# A helical minibinder against an ArsR family transcriptional regulator

A tyrosine on one of the target's strands is the landmark of this site, which spreads over helices, strands and loops of an ArsR family transcriptional regulator from Gammaproteobacteria. The binder was a 69-residue miniprotein. All structures here were modeled, and every effect on binding is a prediction drawn from them, not a measurement.

Target sequence: MIEVQMNKDTATKVFESLSSGIRLDVWRLLVKAGLEGMVAGQLASELDIAPNTLSFHLKAMLHAGLISVEQEGRFLRYRGNIPLMLELIGYLTEECCSGHPEQCLDMRGTANCAPEVLPPLTSCNKEGCSS

Starting binder: SKEELLAGAKAAREALENGDFPDEEAESEEDAAEAYYFLFENYRSMAYYYLDENGEDTDEVDAFFAQFQ

The two are predicted to dock like this:
């Protein structure tokens, strides 16, 4: 559940947390795992990094709100805060092309992501804008 | 390895008991202590994951961590 409204301060904290190759790798693994997430041991194994190094990075990502942790018996299970990332993408692309994202259709065609994460075209639906 | 994970957990716990946090950049001793609790718990979680992946029983590791309760 997302409890933080996206704004400049939150976005800055997210970018600071993702400004590490290791933290980007952790994020992408957790996104791939989806709602299942991954336990700490799985992350350490996949990344082949020292446990204390991984723990340092996980703490930073938790602080930024990018991930969550749940204790499942003897295990700590981590999950990516995917809704927060989707809000960040929305924030970054808000008011694209002065509120006219249809003017950037070529750029939209090069995106390799779900249409839901791209800025909505103004009052036109895809049939009116894409053909 | 298992031995490295248990050694790391022990070192983290000893840092907590001594109040000496040389490897943590924190604004306060409370923040450093929180980081070392987190580190200890991650080492513990990873040790159990190792056992599960290798099909080993937990008896030795259970005994090891019981000493810190």
């Amino acid at each position: 559940m997302i409890e933080v409204q996206m704004n400049k301060d939150t976005a800055t904290k997210v970018f600071e947390s993702l400004s590490s190759g290791i933290r980007l790798d952790v994020w992408r693994l957790l996104v791939k795992a989806g709602l299942e997430g991954m336990v700490a041991g799985q992350l350490a194994s996949e990344l082949d990094i020292a446990p204390n190094t991984l723990s340092f990075h996980l703490k930073a990502m938790l602080h930024a709100g990018l991930i969550s942790v749940e204790q499942e018996g003897r295990f700590l299970r981590y999950r990516g805060n995917i809704p927060l990332m989707l809000e960040l993408i929305g924030y970054l692309t808000e008011e694209c092309c002065s509120g006219h994202p249809e003017q950037c259709l070529d750029m939209r065609g090069t995106a390799n992501c779900a249409p839901e994460v791209l800025p909505p075209l103004t009052s036109c639906n895809k049939e009116g804008c894409s053909s | 390895s298992k031995e490295e994970l248990l050694a790391g957990a022990k070192a983290a716990r000893e840092a907590l008991e001594n109040g000496d946090f040389p490897d943590e950049e924190a604004e306060s001793e409370e923040d450093a202590a929180e980081a070392y609790y987190f580190l200890f718990e991650n080492y513990r979680s990873m040790a159990y994951y190792y056992l599960d992946e290798n099909g080993e029983d937990t008896d030795e590791v259970d005994a090891f961590f019981a000493q810190f309760q």

Binder helix 2 supplied most of the starting interface. Its F38 lay against target S55, L58, K59, L62 and that tyrosine, Y78, while its N42 hydrogen-bonded to target S55 and Y78. Further along, binder Y43 and M46 met target P51, and binder S45, Y48 and Y49 covered the surface around target G41 and F75. Each step mutated the reference, meaning the best design up to that point.

## The middle of binder helix 2

In step 1, the S45D mutation increased the binder's predicted affinity for the target. The serine had rested on target F75 and L76, hydrogen-bonding to the L76 backbone. The aspartate also bonded there, reached the backbone of target A40 and G41, and lay against A40 and F75; binder E41 meanwhile gained contact with target L76. A carboxylate is a good partner for backbone NH groups, which probably explains the gain. S45D was carried forward.

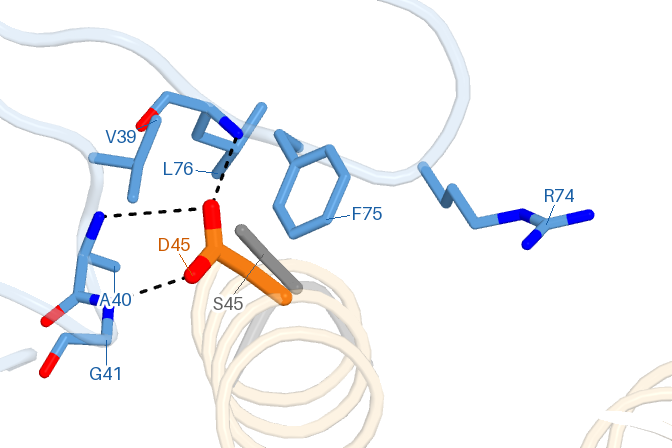
S45D near target A40, G41, F75 and L76, with the old side chain gray, the new one orange and target residues blue. Each close-up shows one of several predicted models, with close polar atoms joined by dashes; the discussion ignores those that don't recur across predictions.

When Y43S was introduced into the reference in step 2, predicted binding weakened. The tyrosine had leaned on target P51, which serine only grazed. Binder F38 also lost its packing on target K59, and binder N42 its packing on target S55. New contacts, from binder E41 to target Q71 and binder M46 to target L54, apparently did not compensate. Aromatic rings pair well with proline, so losing the ring was a likely cost. Y43 stayed.

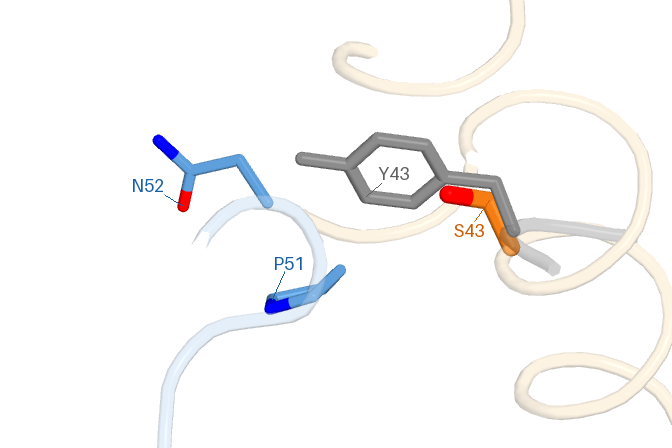
Y43S beside target P51 and N52.

The binder with D45E, in step 3, was predicted to underperform the reference by a wide margin. It could not be placed reliably on the target, leaving nothing to compare with the aspartate's backbone bonds. Glutamate keeps the charge but adds a methylene, which suggests that the carboxylate's reach mattered. D45 was retained.

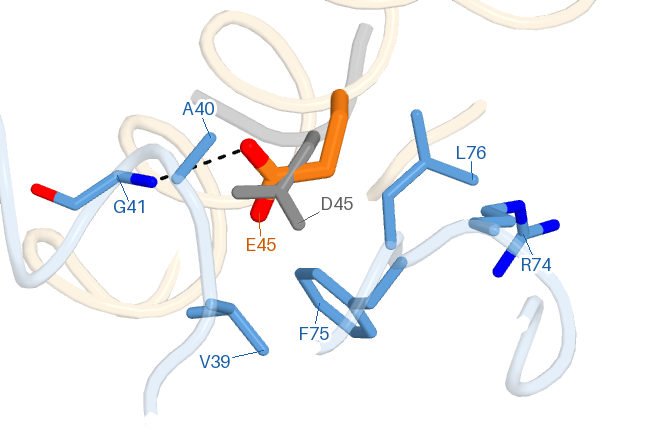
D45E with target A40, G41, F75 and L76.

In step 4, F38N+N42D sharply decreased computed affinity and was dropped. Binder F38 had covered the patch around target L58 and L62, and binder N42 had bonded to target S55 and Y78; the mutant gave no dependable binding geometry. A polar amide facing leucines and a new charge within the interface are both plausible liabilities, but their effects could not be separated.

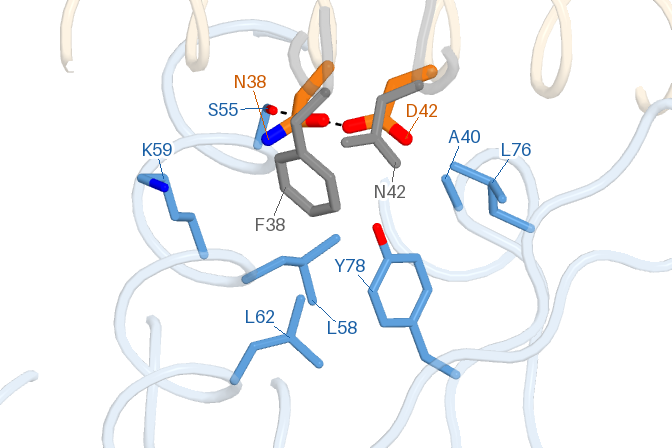
F38N+N42D among target S55, L58, K59, L62 and Y78.

## Along the helix, between target F75 and K59

With Y48W+D52E in the reference at step 5, modeled binding was weakened. Tryptophan lay against target R74 and F75 as the tyrosine had, and binder residue 52 only brushed F75 with either acid. The contacts did not explain the loss, and neither mutation was kept.

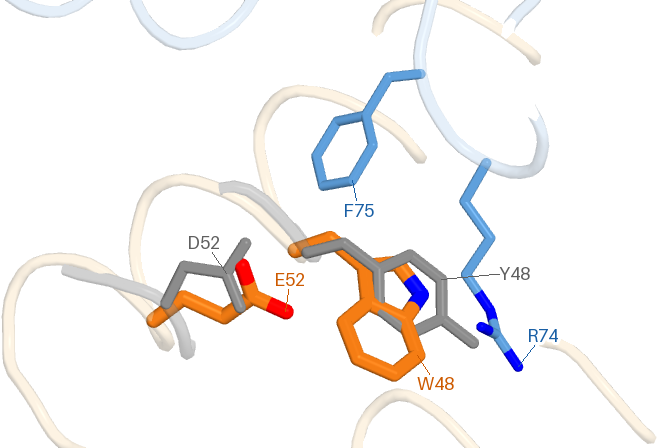
Y48W+D52E next to target R74 and F75.

The D45L binder of step 6 fell far short of the reference in the prediction, and its position on the target was uncertain. Leucine branches at the same carbon as aspartate, but its side chain cannot hydrogen-bond to the backbone of target A40, G41 or L76. A roughly similar shape was apparently not enough.

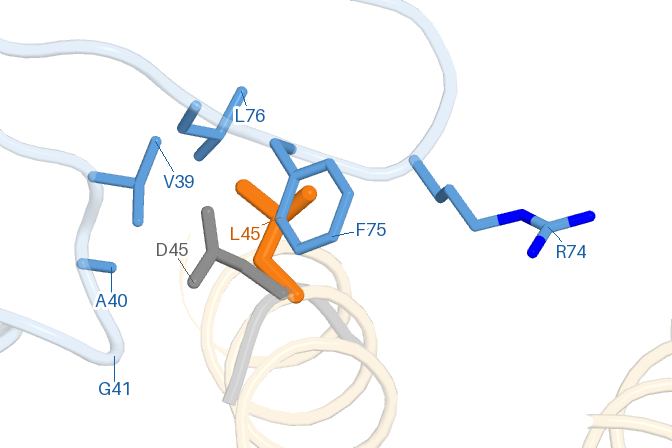
D45L laid onto the earlier design's pose, near target A40, G41, F75 and L76.

In step 7, A35Q+F38T greatly lowered the binder's expected affinity and was discarded. Glutamine touched target K59 just as alanine had. Threonine, however, gave up the phenylalanine's contacts with target S55, L58, K59 and L62 and scarcely reached Y78. Uncovering that largely hydrophobic patch seems the likelier cause, although neither mutation was tried alone.

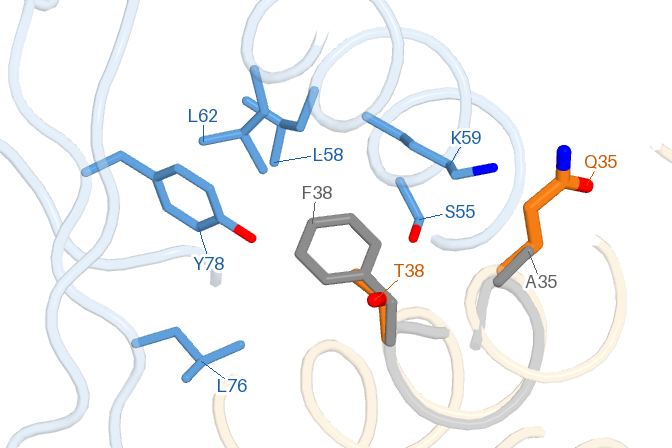
A35Q+F38T facing target S55, L58, K59, L62 and Y78.

Introducing D45V in step 8 left predicted binding much weaker. No trustworthy arrangement replaced the one in which aspartate bonded to the target backbone. Valine, like leucine, has no side-chain acceptor, and its β-branch is also a poor fit for a helix. Either could have contributed, and the reference kept D45.

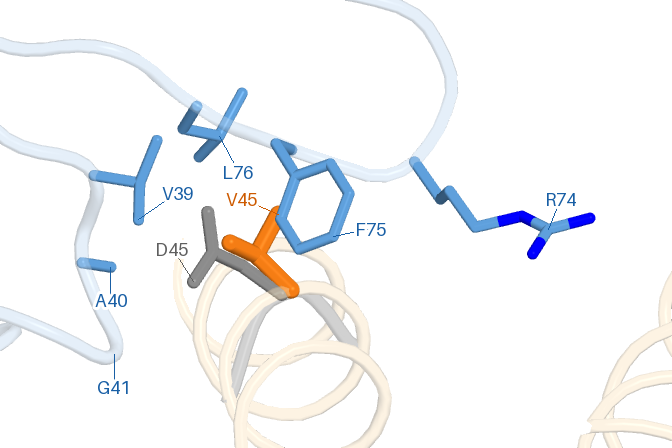
D45V superimposed on the earlier design's pose, with target A40, G41, F75 and L76.

## The binder's tyrosines and their neighbors

The binder carrying Y43M, in step 9, underperformed the reference in computed binding and was set aside. Methionine preserved the contact with target P51 and added target N52, while binder M46 picked up target L54. Those additions do not account for a loss. Perhaps a flexible chain was a poorer match for the proline than a flat ring.

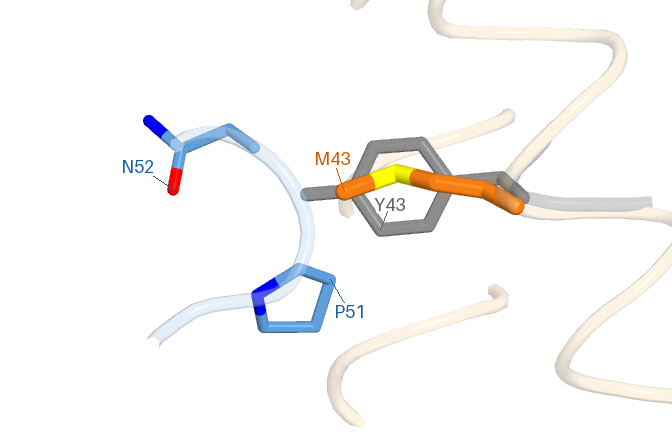
Y43M alongside target P51 and N52.

In step 10, Y43W decreased predicted affinity steeply. Tryptophan still met target P51, and it both touched and hydrogen-bonded to target N52. But binder L5 came off P51, and binder N42 lost its hydrogen bond to target S55. The larger ring may have made room for itself at its neighbors' expense. Tyrosine remained.

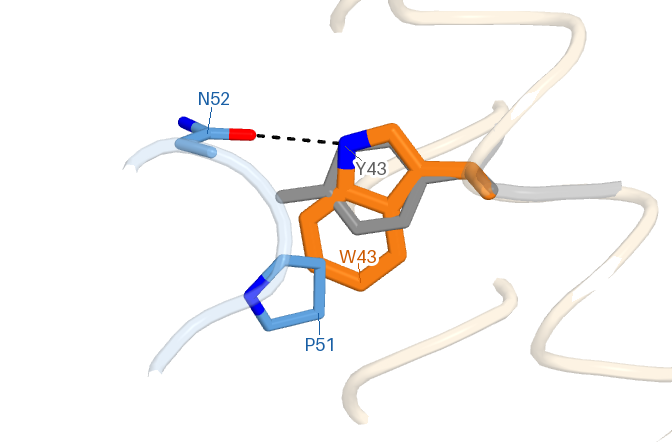
Y43W against target P51 and N52.

When Y48D went into the reference in step 11, modeled binding was severely weakened. The tyrosine had rested against target R74 and F75, whereas the aspartate variant found no well-defined position and was not kept. An acid near an arginine can look attractive, but this surface probably favored a broad ring able to lie against both target side chains.

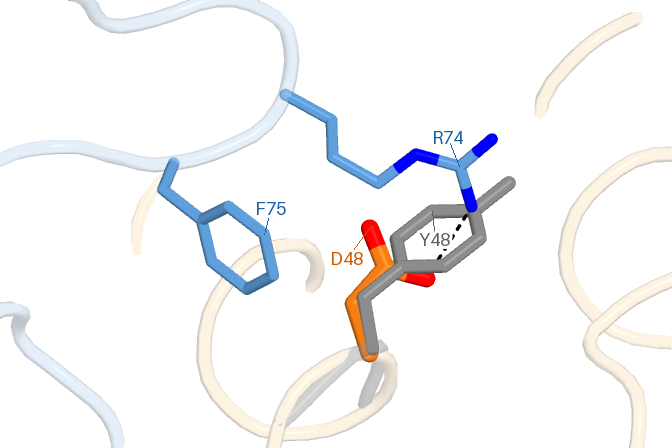
Y48D beside target R74 and F75.

The binder with D45P+Y49R, in step 12, was predicted to trail the reference badly, and no reliable complex emerged. Proline removed the carboxylate that bonded to the target backbone and would tend to distort helix 2. Arginine replaced a ring that had covered target V39, G41 and Q42. The proline alone might have been enough, so the rejected pair said little about Y49R.

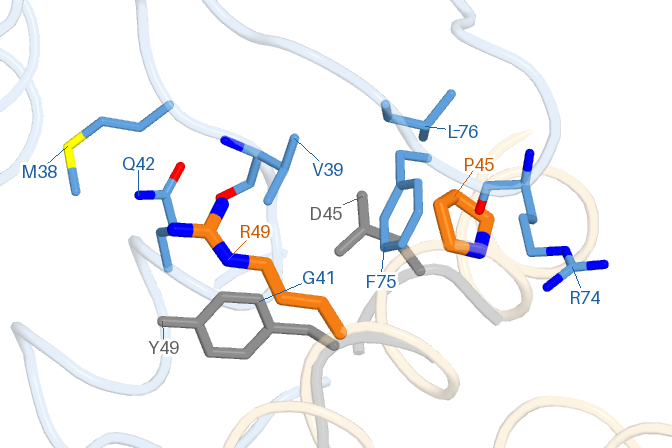
D45P+Y49R laid onto the earlier design's pose, near target V39, G41, Q42, F75 and L76.

## The leucine patch, the R74 side and the periphery

In step 13, D31E+F38M increased the binder's computed affinity. Binder D31 had made no lasting contact, and glutamate there just reached target K59. Methionine held the phenylalanine's contacts with target L58, K59, L62 and Y78, though not S55. Its pliable hydrophobic chain may have settled better into the patch, or the longer acid may have felt the lysine's charge. The credit could not be divided, and both mutations entered the reference.

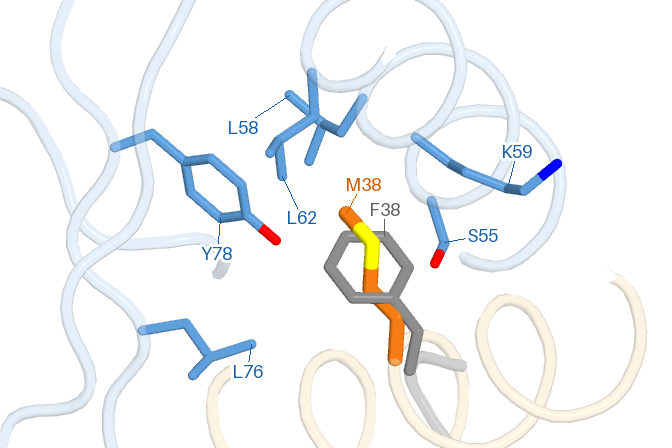
F38M among target S55, L58, K59, L62 and Y78.

Adding T58D+D62N to this reference in step 14 weakened predicted binding. Both positions lie on binder helix 3, where residue 58 had no persistent target contact before or after. Binder D62 had formed a salt bridge with target R74, and the neutral asparagine let it go, although binder R44 now touched R74. The lost charge pair is a reasonable but unisolated explanation. Neither mutation was retained.

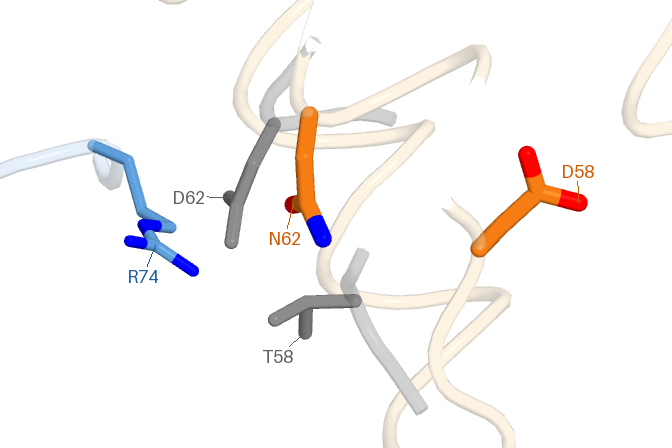
T58D+D62N with target R74.

The binder with D45S, in step 15, greatly underperformed the reference in the model. Serine returned to its original contacts with target F75 and L76, including the L76 backbone bond, but the bonds to target A40 and G41 disappeared. Binder N42 also lost contact with A40. This reversal supported the idea that aspartate mattered because it tied together separate stretches of target backbone, and D45 stayed.

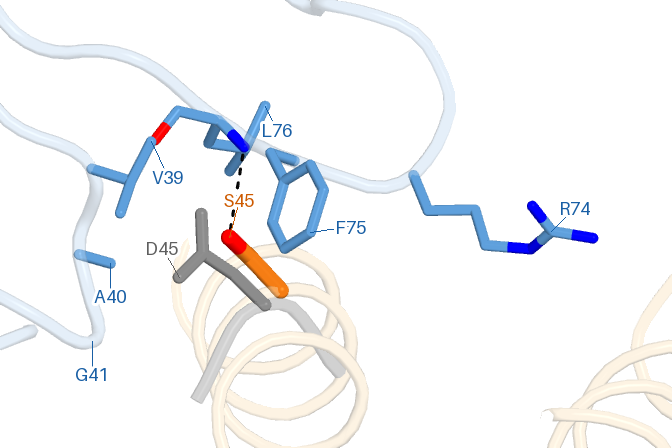
D45S near target A40, G41, F75 and L76.

In step 16, R44Q did not appreciably alter predicted affinity. The arginine had only skimmed target Q71 and R74, and glutamine skimmed R74 alone. With so little contact at stake, a neutral result was understandable, and the reference was unchanged.

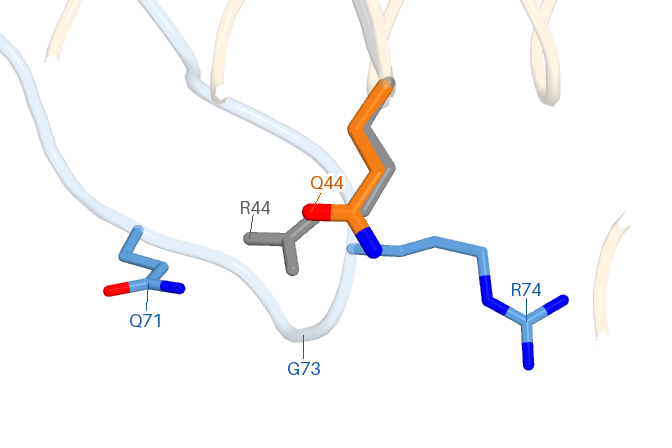
R44Q next to target Q71, G73 and R74.

When S1G was introduced in step 17, computed binding improved, and the mutation was kept. This residue sits in the loop at the binder's N terminus, where neither serine nor glycine made sustained contact with the target. The contacts therefore offered no reason for the gain.

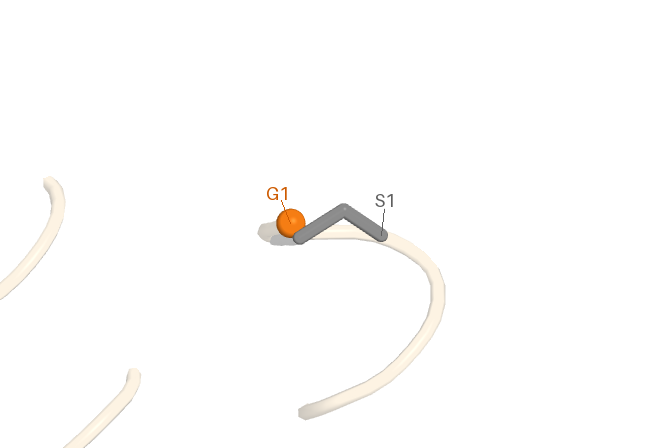
S1G, with no target residue close enough to be drawn.

## The whole interface

The best design combined S1G+D31E+F38M+S45D. It was predicted to bind far better than the starting design, and its interface was modeled with confidence.

Final binder: GKEELLAGAKAAREALENGDFPDEEAESEEEAAEAYYMLFENYRDMAYYYLDENGEDTDEVDAFFAQFQ

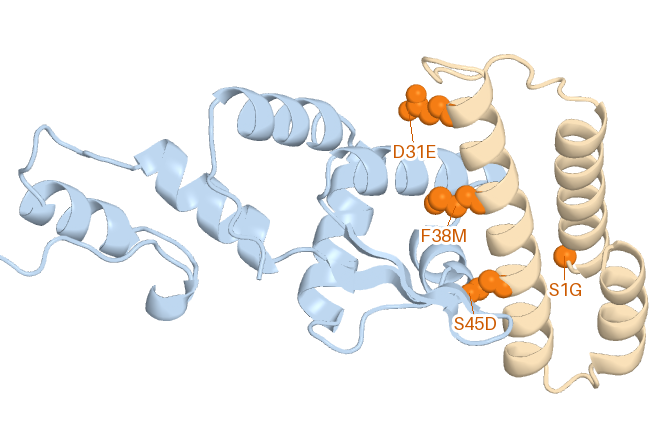
The final complex, with the target pale blue, the binder pale orange and side chains that differ from the start as orange spheres.

The predictions favored a helix laid across the site with aspartate at binder position 45, bonding to the backbone of target A40, G41 and L76. Glutamate, serine, leucine and valine there all fared far worse, as did a pair containing proline. At binder position 38 they favored a sizeable hydrophobic side chain, methionine or phenylalanine, over target L58, K59, L62 and Y78, though every mutation there came with a partner. Between these positions, binder N42 hydrogen-bonded to target S55 and Y78.

On the flanks, the models preferred tyrosine at binder position 43 against target P51, and at binder position 48 against target R74 and F75. Binder M46 and Y49 covered the surface around target G41, but neither was tested alone. An acid at binder position 62 may be worth keeping, although its salt bridge was not among the final design's contacts. The changes to avoid, by these predictions, were altering the reach or chemistry of D45, putting small polar residues where the binder covered hydrophobic surface, and enlarging the flanking tyrosines to tryptophan, even where that added a hydrogen bond.